# Designing a minibinder for a Legionella DUF3019 domain-containing protein

Target sequence: MQREVFLFLSLCSSLIFAKDTELQYYRPFAARELPIAIELASSGECKEQSYLIRREDAWKCTVADTTYDPCFAKDSSENPLAVCLSSPWESKGVQVTLAKPLDSSQNEVLDMSTAFPWAIELLSGEKCLAVQSFGQIDGLPVRYVCDNKTRLFGHVQRCSAEWQMLQETTGGMHPAKIKKAWF

Starting binder: DIQELIKKIEEVADGDGGLEEKLKKVNEYLEEVKQKIEEGYKEYDDVYDYLLNIKTQLIIKLQQ

Co-folded model of the target and the binder:
């Protein structure tokens, strides 16, 4: 009896177990299988926290007349720099050389329970990136644009461990389950 | 005050009304709060975000 119940529970959990949304703190300076290739390295300034990622070490930076968001500060008093990436899947970046280390004391501290992710992978496979000021759908702000041209809007629903958000397609709107979120 | 408004919002969200009636009331609160923010009451930003969360939840429930 006990052995049969144990086997049944194992089989049920592998077949019908709803998977929790994976929450990833993005680590641009961790060891990587493919290192980030720096395509441009230049002097610049980072004066404001990133709009797209509300965490202490993420910044909006300017090199000449070009703005990059997000850029991740590397904490170094000798060689202060930030690296700007367009997505967590990108392996190419811009390096911003800084005159002095950035002061993050006024930046918002990341709280994964309330913050909007920088990037979302849906359970259906779409890869979605945070956007700034991208309009509204049904009175709800558009917050992400996905690689299949669909959009995520409204608020991230976190009342269960499997997160979801409204997705707009040509066929209408529906809730979409979130497989993974990057902060 | 903001605490009284939040209490009213929660009474609507948790109350016995149907989902479409709740959505209508939430949209009315959203307009009221948006007006306060436009008048310069920045403390209402968090209430607006809270209402957006509730509205999203209601729309999702209506899809089910």
């Amino acid at each position: 009896m006990q052995r049969e119940v144990f086997l049944f529970l194992s089989l049920c959990s592998s077949l019908i177990f709803a998977k929790d949304t994976e929450l990833q703190y993005y680590r641009p300076f961790a060891a990587r299988e493919l290192p980030i290739a720096i395509e441009l390295a230049s002097s610049g300034e980072c004066k404001e926290q990133s709009y797209l990622i509300r965490r202490e070490d993420a910044w909006k930076c300017t090199v000449a007349d070009t703005t990059y968001d997000p850029c991740f500060a590397k904490d170094s008093s000798e060689n202060p720099l930030a690296v700007c990436l367009s997505s967590p899947w990108e392996s190419k970046g811009v390096q911003v050389t800084l005159a002095k280390p950035l002061d993050s004391s006024q930046n918002e501290v990341l709280d994964m329970s309330t913050a909007f992710p920088w990037a979302i992978e849906l359970l259906s496979g779409e890869k979605c990136l945070a956007v700034q000021s991208f309009g509204q759908i049904d009175g709800l702000p558009v917050r992400y644009v996905c690689d299949n041209k669909t959009r995520l809007f409204g608020h991230v629903q976190r009342c269960s461990a499997e997160w979801q958000m409204l997705q707009e397609t040509t066929g209408g709107m529906h809730p979409a389950k979130i497989k993974k979120a990057w902060f | 005050d903001i605490q009284e408004l939040i209490k009213k919002i929660e009474e609507v969200a948790d109350g016995d009304g149907g989902l479409e009636e709740k959505l209508k009331k939430v949209n009315e609160y959203l307009e009221e709060v948006k007006q306060k923010i436009e008048e310069g009451y920045k403390e209402y930003d968090d209430v607006y975000d809270y209402l957006l969360n509730i509205k999203t939840q209601l729309i999702i429930k209506l899809q089910q």

All structures and binding outcomes here are computed predictions, not laboratory measurements.

## The third helix and its surroundings

Is the mutant with D46->P and Q63->H predicted to bind more strongly than the starting binder? Yes, and it becomes the best design so far. Q63 lay against target P175; the histidine ring keeps that contact, adds target M173 and hydrogen-bonds to its backbone. Binder A13 and Q57 also meet target L11. Position 46 has no lasting contact either way, so H63 is the likelier contributor, though neither replacement is tested alone.

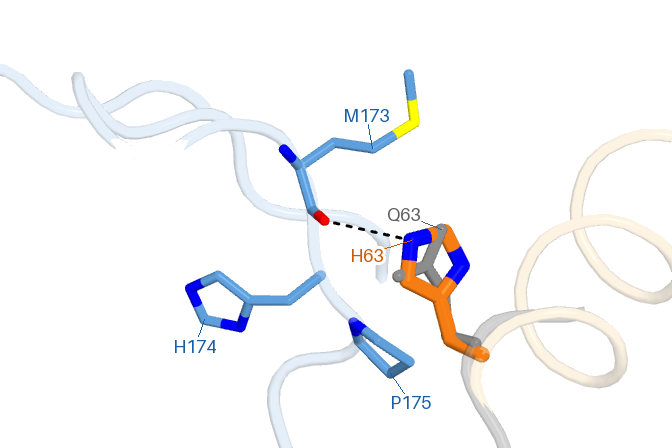
Q63->H beside target M173, H174 and P175, with the old binder overlaid on the new pose (old side chain gray, new orange, target residues blue). Dashes in these pictures mark polar contacts in a single prediction; the text counts only contacts that most of the models share.

Do D14->L, G18->S and K42->P help or harm predicted binding? Neither, really, so they are dropped. D14 only grazed target S10 and L11, and none of the new residues settles against the target.

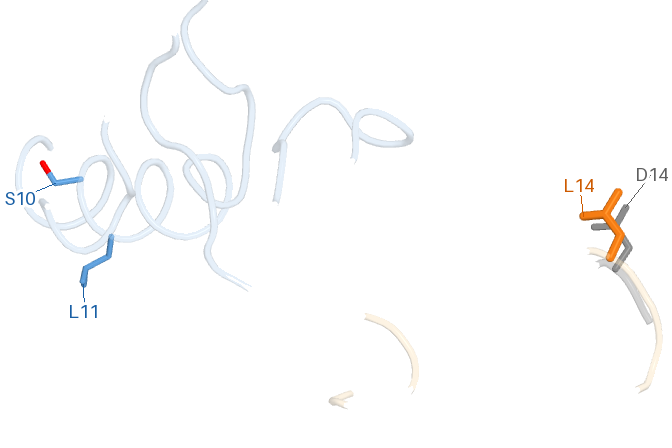
D14->L near target S10 and L11.

Would L52->K, K55->I and H63->K make a better or a worse binder? A far worse one, by prediction, with no reliable pose. L52 covered target L140 and P141, while K55 lay along L140 and hydrogen-bonded to the target's D138 backbone. Isoleucine's side chain cannot make that bond, and the new lysines bring charge to largely nonpolar sites. Any of these could matter.

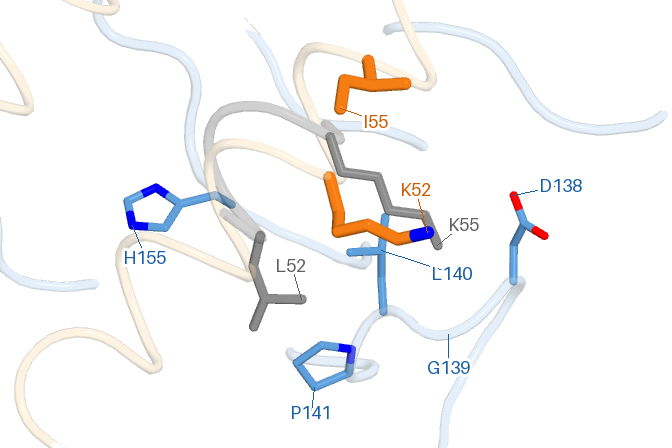
L52->K and K55->I with target D138, G139, L140, P141 and H155.

What do L52->A and K61->Y do to modelled binding? They leave it about unchanged and are not kept. Alanine hardly reaches target L140 and P141, but binder Y48 now rests on P141 and hydrogen-bonds to target Q136 and the G139 backbone. Y61 retains the lysine's bond to the target's L11 backbone and adds one at C12. These gains may offset the lost leucine.

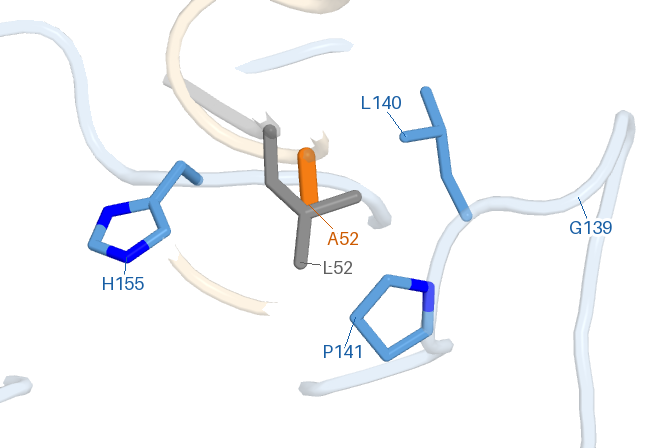
L52->A with target G139, L140, P141 and H155.

## Around the target's Q157

Are Q57->M and I60->S expected to make the binder stickier? No, about equally sticky, so neither stays. Methionine still touches target L11 but loses glutamine's backbone hydrogen bond there. Serine only skims target Q157, Q164, L166 and P175, where isoleucine nestled. Binder T56 gains contact with target G154, and K61 with L11, but why shrinking position 60 costs so little is unclear.

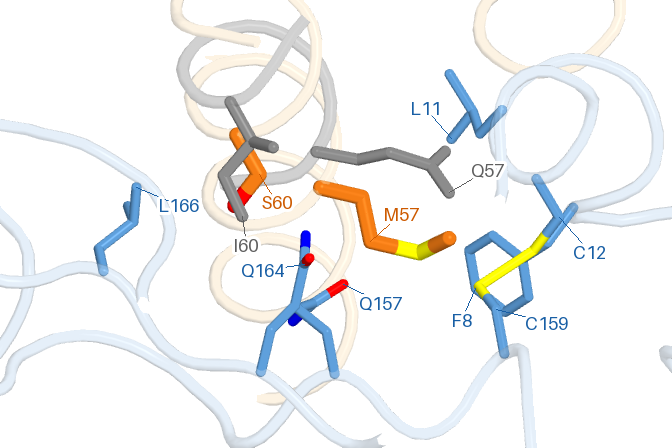
I60->S and Q57->M among target F8, L11, C12, Q157, C159, Q164 and L166.

Is the mutant with D49->A, Y50->F and K55->R predicted to bind more strongly? No, far more weakly, and its placement is uncertain. Alanine cannot reproduce D49's hydrogen bond to target H155. Y50, which lay against target L7 and F8, loses its hydroxyl, and arginine, although still positive, may fit less well than lysine beside target D138. The effects cannot be separated.

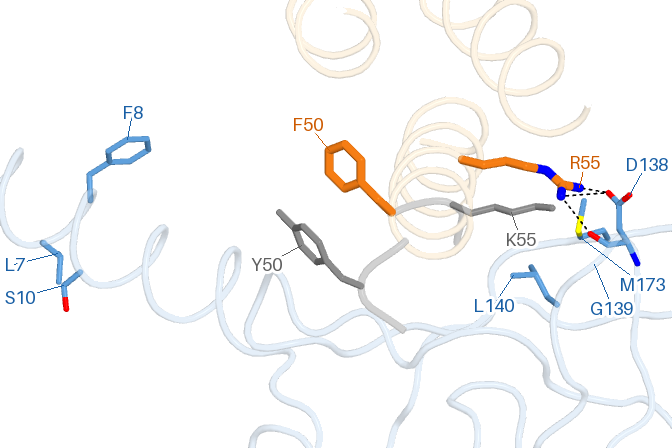
K55->R and Y50->F with target L7, F8, S10, D138, G139, L140 and M173.

Do T56->S, Q57->N and I60->F help or harm in the model? Neither, and the best design so far stands. Serine keeps threonine's hydrogen bond to the target's H155 backbone, suggesting that the hydroxyl is the useful feature. N57 leaves target L11 to bond with Q157, while binder N53 loses its own bond there. F60 covers target Q157, Q164 and P175 but misses L166.

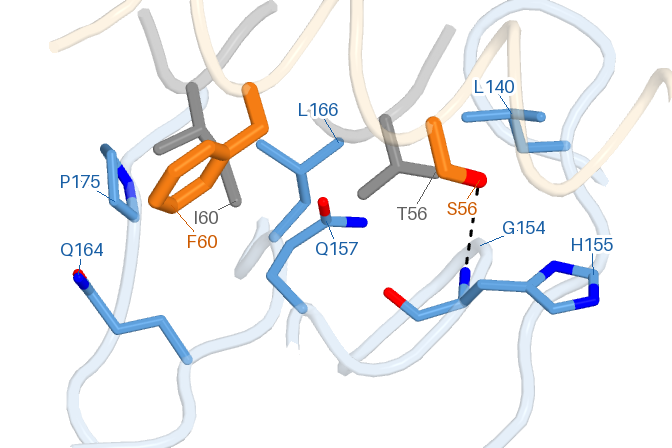
T56->S and I60->F with target L140, G154, H155, Q157, Q164, L166 and P175.

Would E10->N, P46->D and Q57->N give a better or a worse binder? The prediction stays comparable, and none is adopted. N57 again trades target L11 for a hydrogen bond to Q157, perhaps an even exchange. Position 10 loses a faint touch on target F6, and position 46 still has no stable partner.

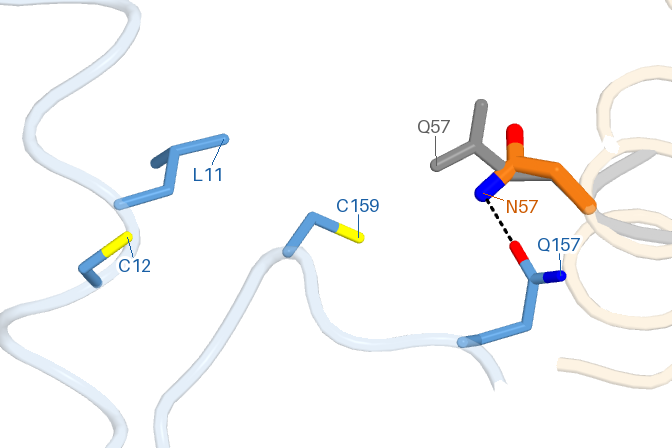
Q57->N near target L11, C12, Q157 and C159.

## The target's N-terminal segment and central patch

What do I2->E, D14->T and I54->S do to predicted binding? They leave it much the same and are set aside. None of the new residues holds a target contact. I54 had leaned on target L11, so that nonpolar contact appears dispensable.

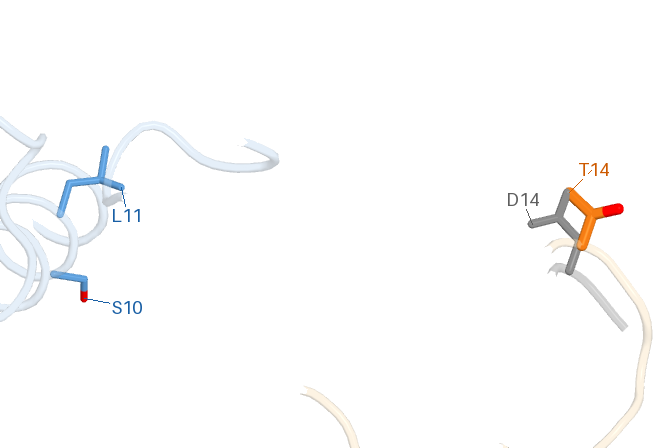
D14->T near target S10 and L11.

Are K55->S and I60->Y expected to make the binder stickier? No, far less sticky, with no dependable pose. Serine is probably too short to reach the target's D138 backbone or cover L140. Tyrosine may crowd the site around target Q164 and P175, although the similarly sized phenylalanine was tolerated.

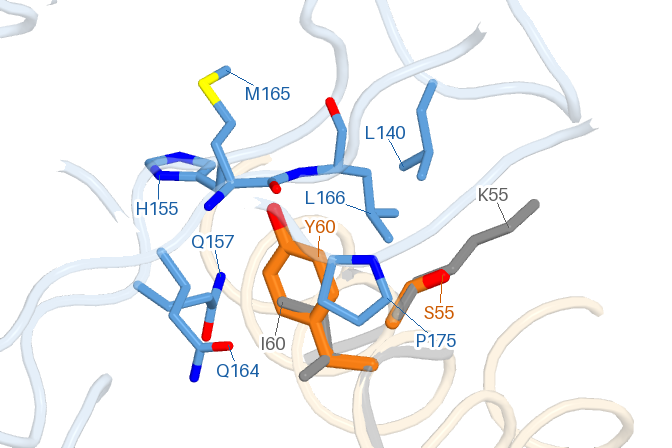
I60->Y and K55->S overlaid on the earlier design's pose, with target L140, H155, Q157, Q164, M165, L166 and P175.

Is the mutant with I2->V, D14->N and L52->M predicted to bind more strongly? No, far more weakly. Methionine covers target L140 and P141 as leucine did, N14 gains a hydrogen bond to target S10, and position 2 stays out of contact. Nothing here accounts for the drop.

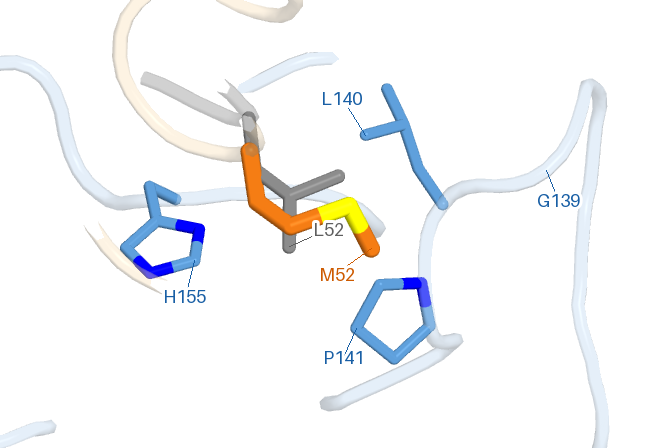
L52->M with target G139, L140, P141 and H155.

Do E10->N, Q57->N and I59->L help or harm computed binding? They help, and this mutant becomes the best design so far. I59 touched target L166; leucine, branching farther from the backbone, also reaches the nonpolar M173. N57 bonds to target Q157, binder I60 adds target M165, and N10 has no steady partner. N10 and N57 brought no gain earlier, which points to L59, although that mutant also carried P46->D.

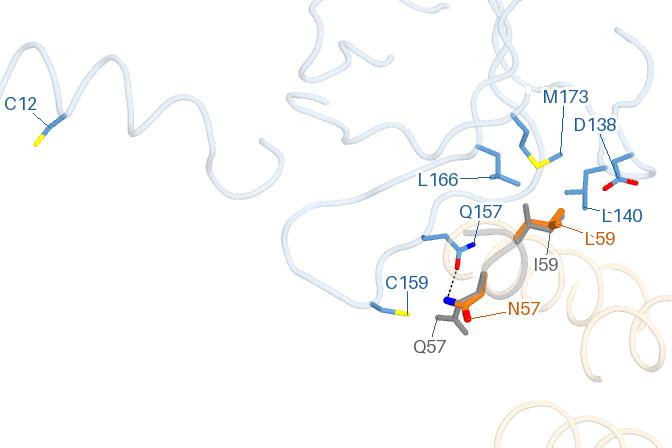
I59->L and Q57->N with target C12, D138, L140, Q157, C159, L166 and M173.

## Along the third helix's binding face

Would K55->L and H63->F make a better or a worse binder? A worse one, by prediction. Leucine still meets target L140 but cannot bond to the D138 backbone. F63 keeps target M173 and P175 and adds H174, yet the binder shifts and its L59 loses M173. A new salt bridge from binder D49 to target R143 is apparently not enough to compensate.

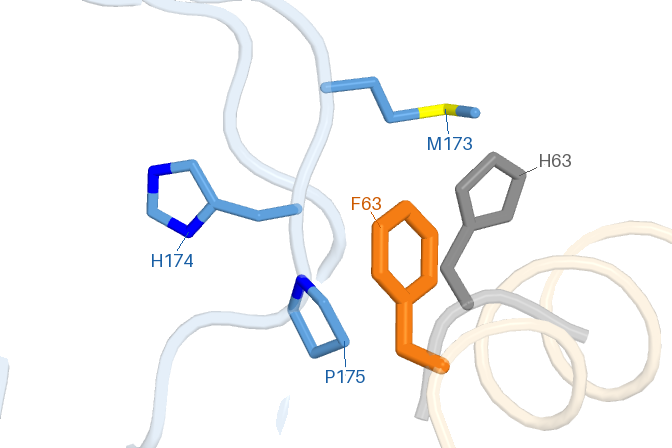
H63->F beside target M173, H174 and P175, with the old binder overlaid on the new pose.

What do N53->T, T56->E and H63->I do to modelled binding? They impair it severely. T53 loses asparagine's hydrogen bond to target Q157, and I63 gives up target P175. E56 bonds to target H155, but its length and charge may suit this snug site poorly. The binder moves, separating its K55, N57 and L59 from target L140, Q157 and L166, respectively.

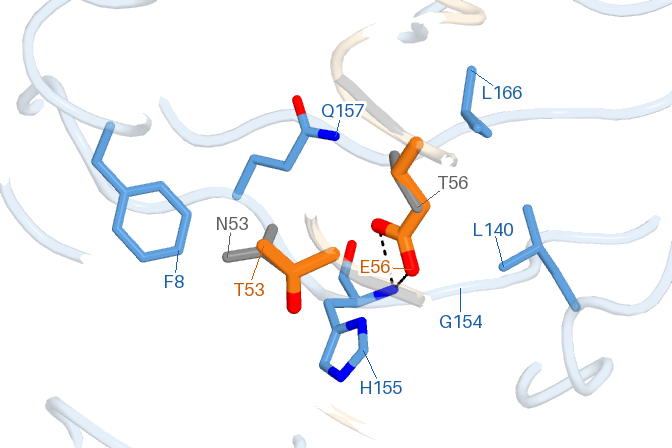
T56->E and N53->T with target F8, L140, G154, H155, Q157 and L166, the old binder overlaid on the new pose.

Are D49->S, L52->S and H63->E expected to make the binder stickier? No, much less sticky. S49 loses the hydrogen bond to target H155, S52 merely brushes target L140 and H155, and E63 keeps target P175 but not M173. The pose changes too, plausibly because contacts thin at both ends of the binding face.

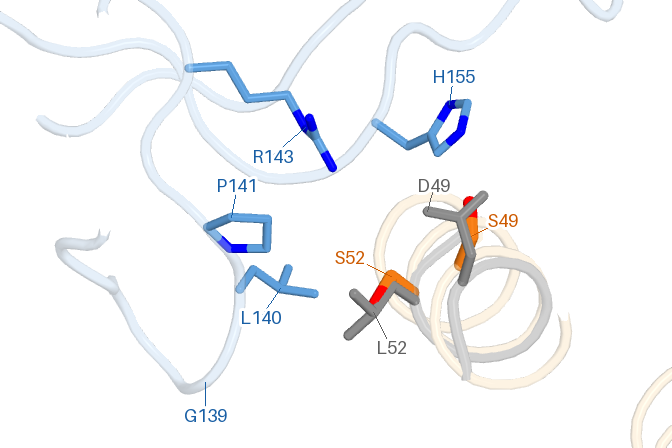
L52->S and D49->S with target G139, L140, P141, R143 and H155.

Is the mutant with N53->S, K55->S and T56->G predicted to bind more strongly? No, far more weakly, and no trustworthy pose emerges. The original side chains hydrogen-bonded to target Q157, the D138 backbone and the H155 backbone, respectively. Shortening them probably breaks this network, and glycine may also loosen the helix.

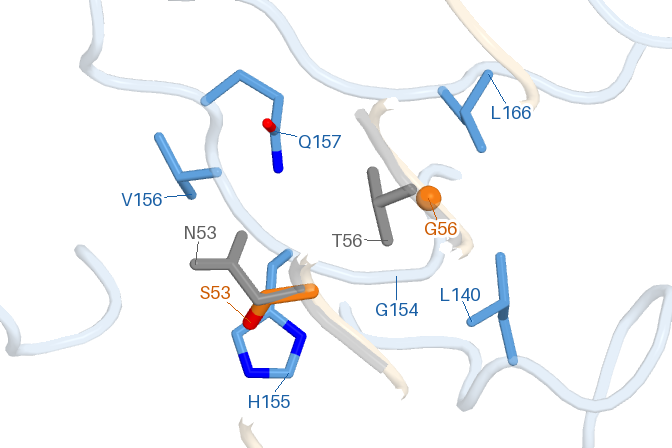
T56->G and N53->S overlaid on the earlier design's pose, with target L140, G154, H155, V156, Q157 and L166.

Do L52->F and I60->A help or harm predicted binding? They harm it greatly, leaving the pose unresolved. Phenylalanine may be too bulky against target L140, P141 and H155. Alanine would cover less of the target's L166 and P175 surface, but serine was tolerated at 60 earlier, so small size alone is a doubtful explanation.

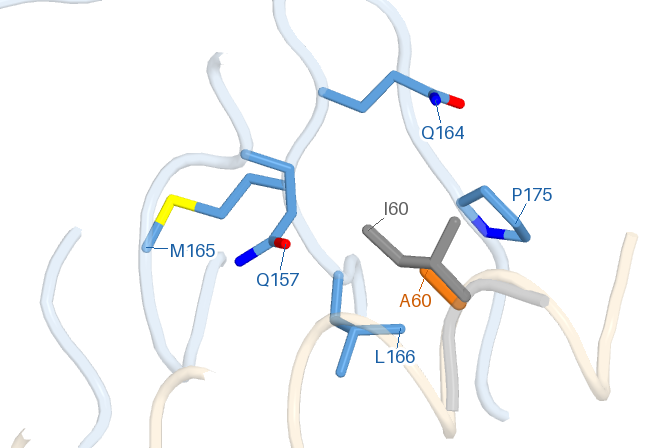
I60->A overlaid on the earlier design's pose, with target Q157, Q164, M165, L166 and P175.

## What the target asks of a binder

The best design overall carries E10->N, D46->P, Q57->N, I59->L and Q63->H. It is predicted to bind far better than the start, with a confidently modelled interface.

Final binder: DIQELIKKINEVADGDGGLEEKLKKVNEYLEEVKQKIEEGYKEYDPVYDYLLNIKTNLLIKLHQ

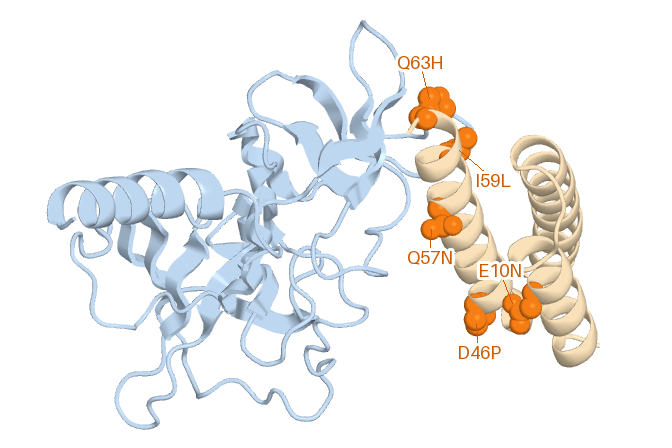
The final complex, with the target pale blue, the binder pale orange and side chains that differ from the start as orange spheres.

The predictions favor a third helix that combines hydrogen bonds with moderately sized nonpolar side chains. On the polar side, binder D49 bonds to target H155, N53 and N57 to Q157, and T56 to the H155 backbone, where serine can also serve. K55 both reaches the target's D138 backbone and lies along L140; every mutant replacing it fares worse, though always alongside other replacements.

For packing, the predictions favor leucine at 52 over target L140 and P141, leucine at 59 against L166 and M173, isoleucine at 60 over the Q164 to L166 stretch and P175, and histidine at 63 against M173 and P175. Positions 57 and 60 allow some variety, and contacts with target L11 seem optional. The models disfavor combinations that strip the hydrogen-bonding groups from 49, 53, 55 or 56, displace H63, or put a polar or larger residue at 52.